Side-chain swaps in a nanobody against single-stranded DNA-binding protein

The target, single-stranded DNA-binding protein: MKYIVSRIERVKKEGKAKETGNPYSLDFTNITVLVPVSDTDQYGSKETTYQYGSADNFAKLDALRGKLPCEVEMDLGIEMDKYGNPKTVFTDVKLPQAIKA

The starting nanobody, numbered sequentially along its chain: QVQLVESGGGLVQAGDSLRLSCAASGLVSSINAYGWFRQAPGREREFVASINRYGTTTYGTDSVKGRFAISRDNAKNTMYLQMNSLKPEDTAVYYCAAYKLLSPTSYKLYWGQGTQVTVSS

Predicted complex (target, then binder):
Amino acid sequence: MKYIVSRIERVKKEGKAKETGNPYSLDFTNITVLVPVSDTDQYGSKETTYQYGSADNFAKLDALRGKLPCEVEMDLGIEMDKYGNPKTVFTDVKLPQAIKA
Amino acid sequence: QVQLVESGGGLVQAGDSLRLSCAASGLVSSINAYGWFRQAPGREREFVASINRYGTTTYGTDSVKGRFAISRDNAKNTMYLQMNSLKPEDTAVYYCAAYKLLSPTSYKLYWGQGTQVTVSS
């Protein structure tokens, strides 16, 4: 399905939770897309963010640098957290083929 | 309309290995992820492992990580859980699950009947 991508973000971060002091690690790529909204109280678009794999996937999207916002073909899928709770993610990104060398 | 059938359970001794299979039938091309859960008597159901269409895996507790491996064979529409170095605490009914994404915010969940794994000390 095609989405208008507005932002791509790498998140690679370690630290400790403020409330518990427990260590945490964040390692993912975020893709933000514009989703049309139309209801009683709003119209236009909103930004919606889905994870696209690990932070290593950030480099796979380098062809999009300087080209956003733009239309990208991507698939939605499911990943589980460590408790088995599903979340919606991007699972496949089909970049336009470069024709110019 | 997805049906899941588990197999490969049984009685084994601590340190043994088992491979569980989950055969999927019906509208399987629409399945976004598969998972394994387990439930021991008197305990809540526990997440074991999952694998999605892209091959991304997630494991539940640290005790199964490194001992269990989830995999899939798309040609056979079958998911596997390889269980190595089994311990008595792995004794449970193991359930296969399938997740079908209906919208960005909703999904349908399908369950198998379960297969018993018993690990004697």

All structures and binding effects described here come from computation, not from measurement.

What happens with P104I, in the binder's CDR3?

Prediction: The swap stabilizes the complex, and this mutant becomes the incumbent, the design that later swaps build on. Pro104 rests against target Tyr50 and Leu76, with a backbone hydrogen bond to Thr88. Isoleucine keeps these contacts and also reaches target Tyr3 and Phe90, probably filling this largely aromatic patch better. Elsewhere, binder Tyr54 gains a hydrogen bond to target Thr91.

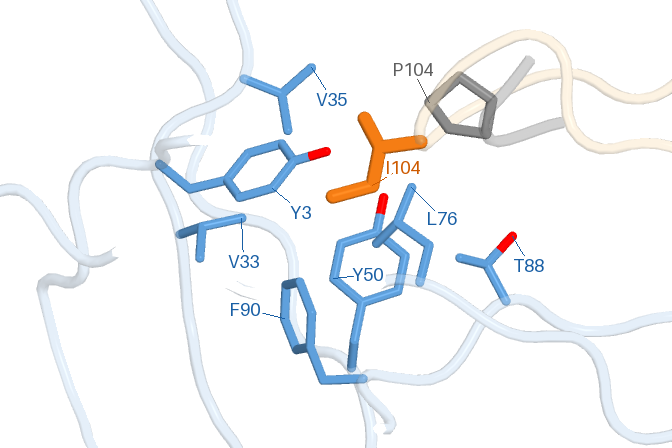
P104I, with the old side chain gray, the new one orange and target residues blue, including Tyr3, Tyr50, Leu76 and Phe90. These views use one predicted model apiece and draw its polar contacts as dashes; a bond that most other predictions lack is treated as absent in the text.

How does T105E, at the next CDR3 position, fare?

Prediction: Stability is about the same, so the incumbent stays. Thr105 only grazes target Val35 and Tyr50, whereas glutamate lies against Val35 and forms a salt bridge with target Lys46. The cost of taking water away from the charges may offset their attraction.

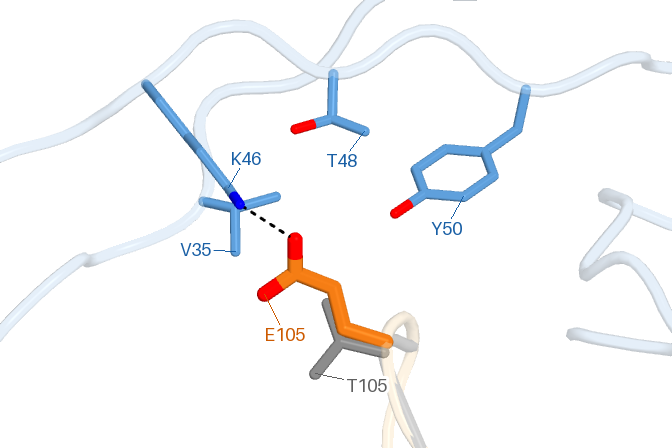
T105E beside target Val35, Lys46, Thr48 and Tyr50.

What does N52Q/Y99I, spanning CDR2 and CDR3, do?

Prediction: The pair makes little difference and is not kept. Gln52 loses the hydrogen bond from Asn52 to the backbone of target Ile78. Ile99 gives up tyrosine's bond to the target Gly84 backbone, but retains Met80 and Pro86 and adds Ile78. Other contacts shift both ways, so gains and losses may cancel.

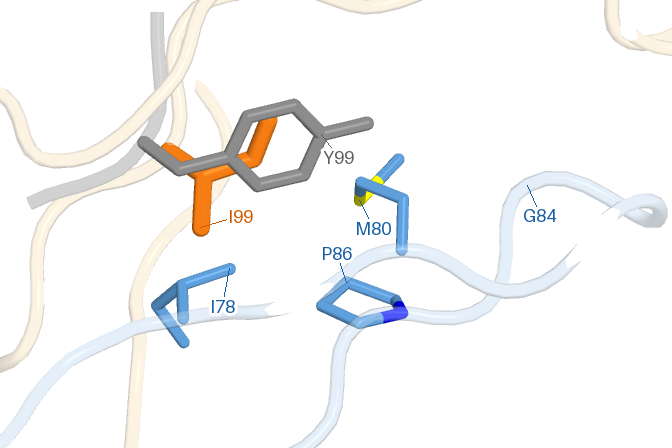
Y99I with target Ile78, Met80, Gly84 and Pro86.

What follows from S103T in CDR3?

Prediction: The mutant is about as stable as the incumbent, which remains. Ser103 merely brushes target Leu76 and threonine finds no lasting partner, so the added methyl group seems to have nothing to rest on.

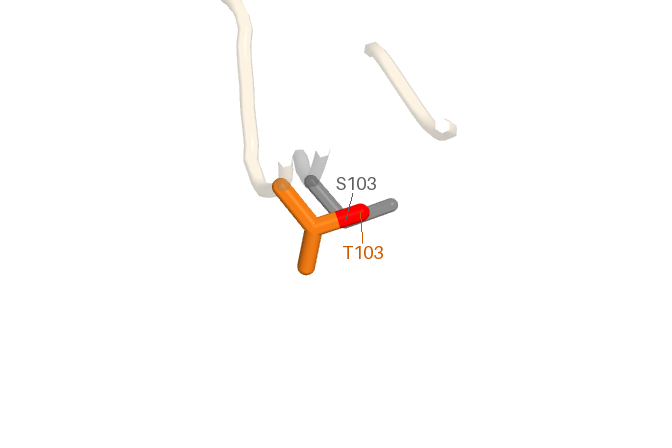
S103T, with no target residue close enough to be drawn.

How does the complex respond to T58S in CDR2?

Prediction: Its stability hardly changes, and Thr58 stays. Both residues touch target Met80 and hydrogen-bond to its backbone, though serine loses the contact with target Asp81. This suggests that threonine's methyl group is dispensable.

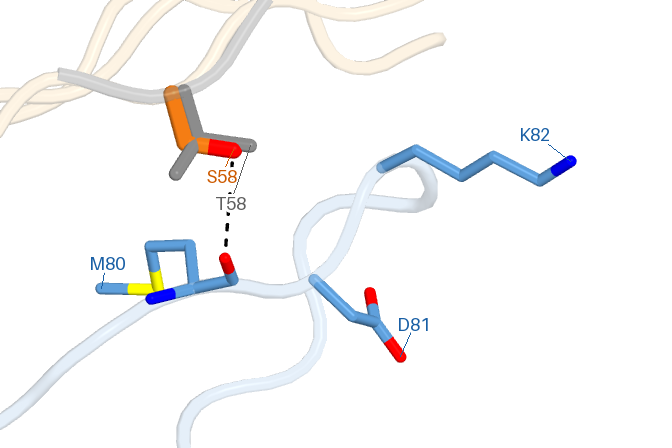
T58S near target Met80, Asp81 and Lys82.

What is the effect of Y54R/L101I, in CDR2 and CDR3?

Prediction: Together the swaps stabilize the complex, and both are carried forward. Arg54 still touches target Thr91 but lacks tyrosine's hydrogen bond to it. Ile101 covers target Leu76, Gly77 and Ile78 just as leucine does, while binder Ile104 loses its backbone bond to target Thr88. These contacts do not explain the gain, and neither swap can be credited alone.

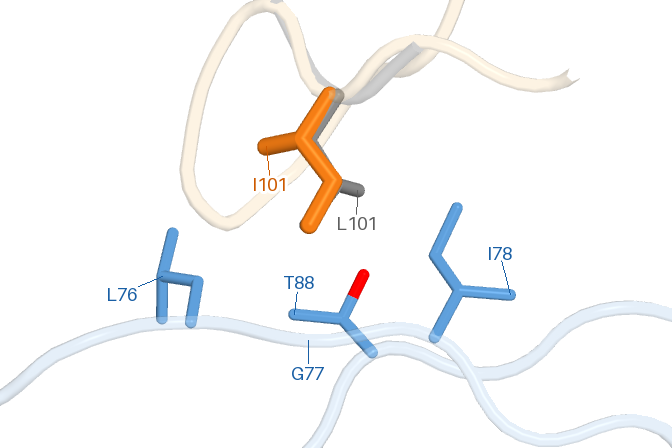
L101I with target Leu76, Gly77, Ile78 and Thr88.

What does K108Q in CDR3 do?

Prediction: Stability is essentially unchanged, and the swap is dropped. Neither lysine nor glutamine holds a steady contact with the target, which probably explains why removing the charge matters so little.

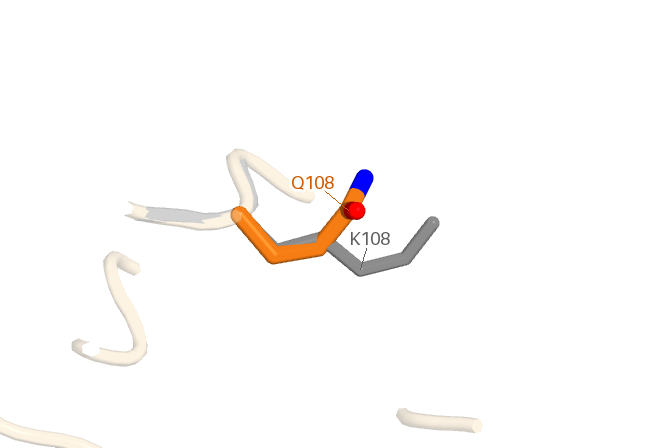
K108Q, with no target residue near enough to show.

How does R54N in CDR2 compare with the incumbent?

Prediction: The two are about equally stable, so Arg54 remains. The shorter asparagine loses touch with target Thr91 at no evident cost, suggesting that this contact contributes little.

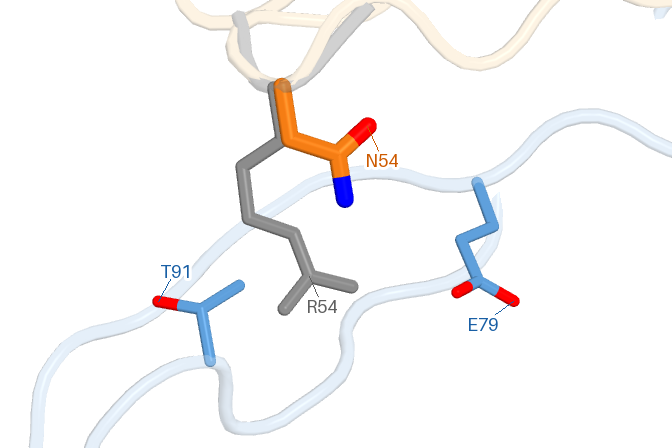
R54N with target Glu79 and Thr91.

What happens with Y99D/S103G, both in CDR3?

Prediction: This mutant strongly destabilizes the complex and is discarded. In the incumbent, Tyr99 lies against target Ile78, Met80 and Pro86, while Ser103 skims target Leu76. The mutant cannot be placed reliably on the target, so its contacts are unknown. A charged aspartate would plausibly suit that nonpolar patch poorly, and glycine may loosen the loop, but their effects cannot be separated.

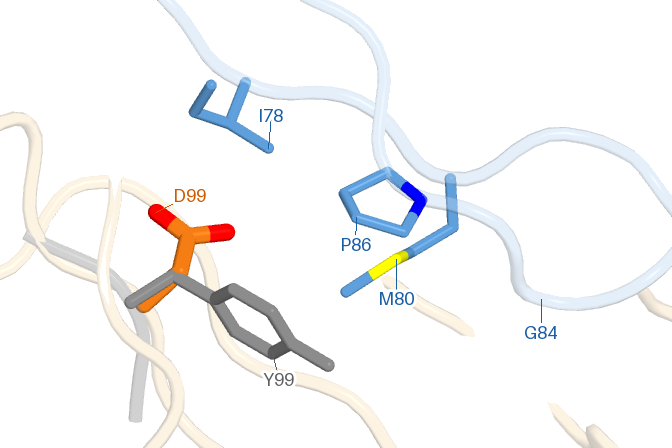
Y99D with target Ile78, Met80, Gly84 and Pro86.

What follows from S50E in CDR2?

Prediction: The complex is greatly destabilized, and the incumbent stands. Ser50 sits against target Met80, whereas glutamate makes only glancing contact with Ile78 and Met80. Binder Phe47 gains a contact with Met80, but binder Asn52 and Thr58 both lose their hydrogen bonds to the target backbone. A longer, charged side chain probably pushes CDR2 away from this strand.

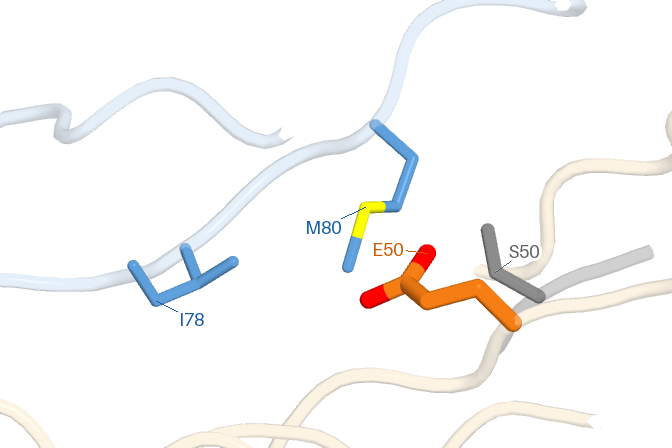
S50E beside target Ile78 and Met80.

How does Y107I in CDR3 fare?

Prediction: It stabilizes the complex and joins the incumbent. Tyr107 touches target Pro86, while isoleucine touches both Pro86 and Ile78. Binder Tyr99 also regains its hydrogen bond to the target Gly84 backbone. The compact, branched side chain may fit this nonpolar surface more closely than the ring does.

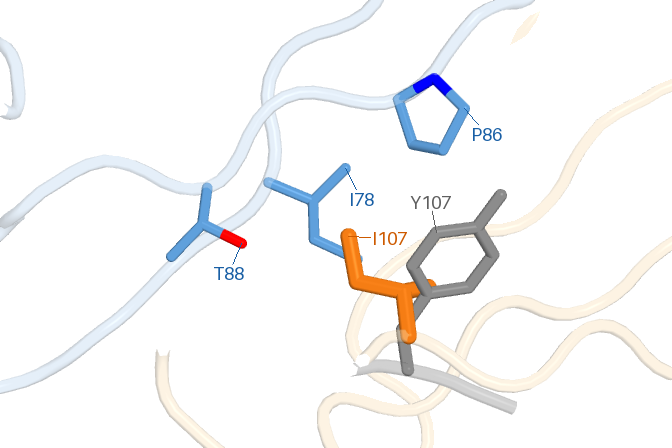
Y107I with target Ile78, Pro86 and Thr88.

What is the effect of S50R/Y59P, both in CDR2?

Prediction: The pair sharply destabilizes the complex and is rejected. Arg50 keeps serine's contact with target Met80, adding a salt bridge with Glu79 and a hydrogen bond to the Ile78 backbone. Pro59 loses tyrosine's faint contact with target Lys82. Meanwhile binder Ala33 parts from target Ile78, and binder Phe47 from target Lys82 and Tyr83, though other contacts form. Arginine's bulk may shift the binder, or proline may distort its backbone, and this mutant cannot tell the two apart.

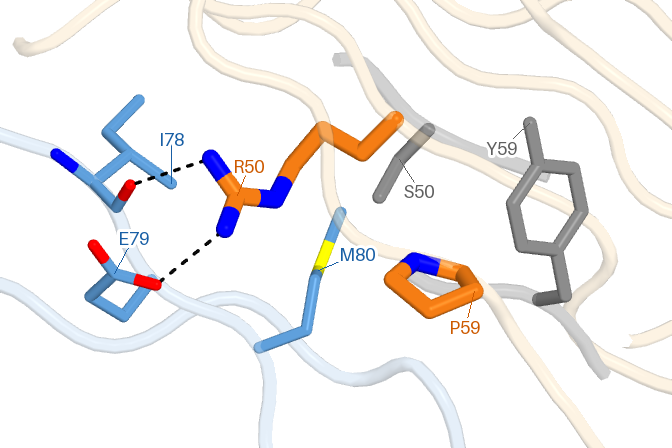
S50R/Y59P with target Ile78, Glu79 and Met80.

How does the complex respond to I101N in CDR3?

Prediction: Stability stays roughly level, and Ile101 is retained. Asparagine still touches target Leu76 and Ile78, trading the Gly77 contact for a hydrogen bond to Thr88. Binder Asn32 picks up target Gly77 and bonds to the Leu76 backbone, while binder Tyr99 loses its bond to target Gly84. The new polar contacts may make up for the lost nonpolar surface.

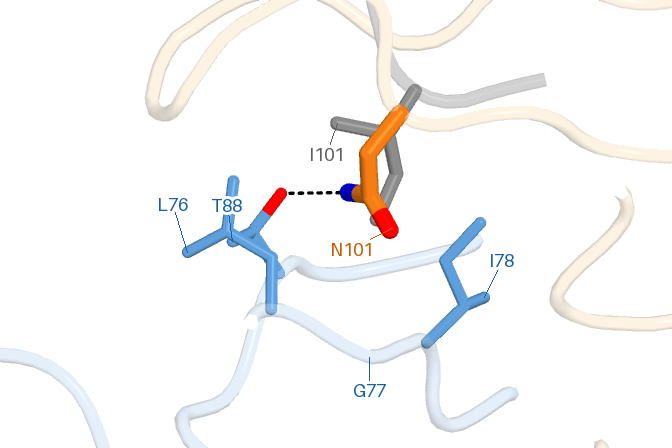
I101N beside target Leu76, Gly77, Ile78 and Thr88.

What does Y99F in CDR3 do?

Prediction: It has no clear effect on stability and is not adopted. Phenylalanine stays against target Met80 and Pro86 but has no hydroxyl to bond with the Gly84 backbone, and binder Phe37 now touches that glycine. The hydrogen bond appears to be optional.

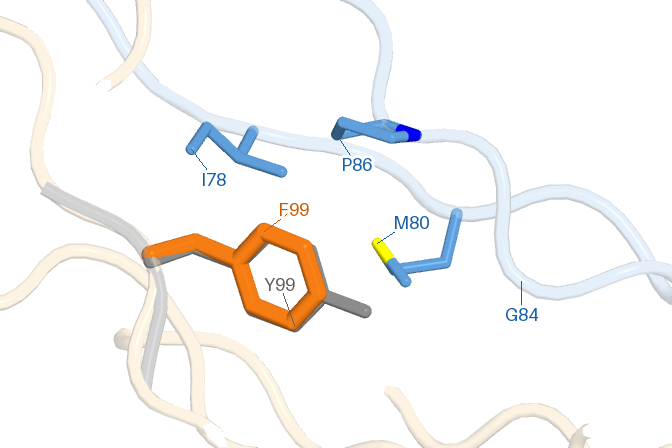
Y99F with target Ile78, Met80, Gly84 and Pro86.

What happens with Y99W at the same position?

Prediction: The mutant roughly matches the incumbent, so Tyr99 stays. Tryptophan also lacks the bond to target Gly84, but covers Ile78 as well as Met80 and Pro86. Taken with the isoleucine, phenylalanine and aspartate mutants, this suggests that nonpolar bulk matters more here than exact shape.

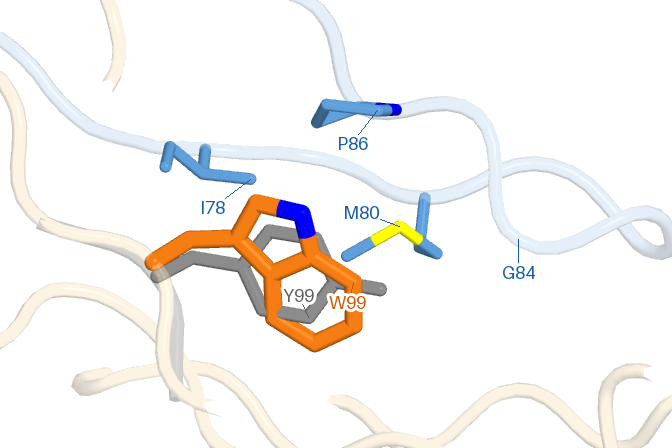
Y99W with target Ile78, Met80, Gly84 and Pro86.

How does N52V in CDR2 fare?

Prediction: The complex is neither stabilized nor destabilized appreciably, and Asn52 remains. Valine replaces the hydrogen bond to the target Ile78 backbone with nonpolar contact on the same residue, perhaps an even trade. Binder Thr58 also loses its packing against target Met80.

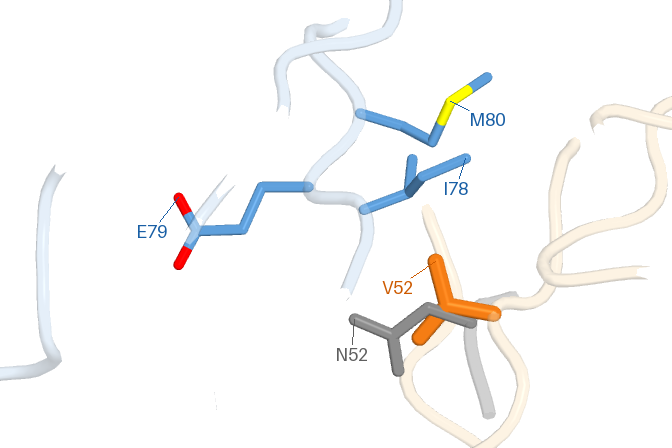
N52V near target Ile78, Glu79 and Met80.

What follows from T105E/S106R, both in CDR3?

Prediction: Stability is much the same, and the incumbent holds. Glu105 again replaces threonine's light contacts with packing against target Val35 and a salt bridge to Lys46. Neither serine nor arginine at binder position 106 engages the target steadily. As before, the added ion pair brings no evident benefit.

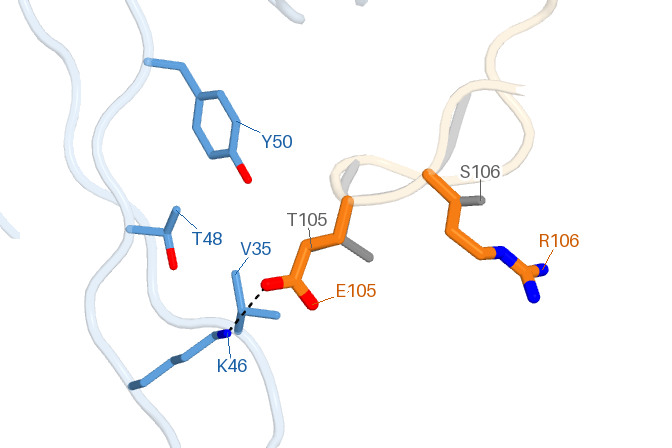
T105E/S106R with target Val35, Lys46, Thr48 and Tyr50.

The best design overall carries Y54R/L101I/P104I/Y107I and is predicted to form a far more stable complex than the starting nanobody, with a confidently modelled interface.

Its sequence: QVQLVESGGGLVQAGDSLRLSCAASGLVSSINAYGWFRQAPGREREFVASINRRGTTTYGTDSVKGRFAISRDNAKNTMYLQMNSLKPEDTAVYYCAAYKILSITSIKLYWGQGTQVTVSS

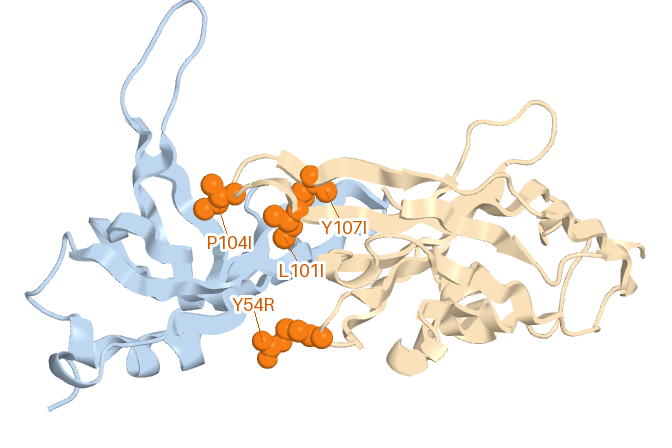
The whole final complex, with the target pale blue, the binder pale orange and the side chains of Y54R/L101I/P104I/Y107I as orange spheres.

The predictions favor a binder whose CDR3 covers the target's nonpolar strand surfaces. The clearest cases are isoleucine at 104, against target Tyr3, Val35, Tyr50, Leu76 and Phe90, and isoleucine at 107, against target Ile78 and Pro86. Binder position 99 suits an aromatic or other sizeable nonpolar residue over target Met80 and Pro86, while 101 accepts isoleucine or a hydrogen-bonding asparagine. Binder Asn32 and Ala33 on target Ile78, and framework Phe47 on target Lys82 to Gly84, round out the interface, though no swap tests them.

In CDR2, the predictions favor a small serine at 50, threonine or serine at 58 to bond with the target Met80 backbone, and asparagine or valine at 52. Binder Arg54 forms a salt bridge with target Asp92 in the final model, although asparagine does about as well in an earlier mutant. The predictions argue against long, charged residues at 50 and, less certainly because each comes with a second swap, against aspartate at 99, glycine at 103 and proline at 59. They give no reason to add a salt bridge at 105 or to alter the charge at 106 or 108.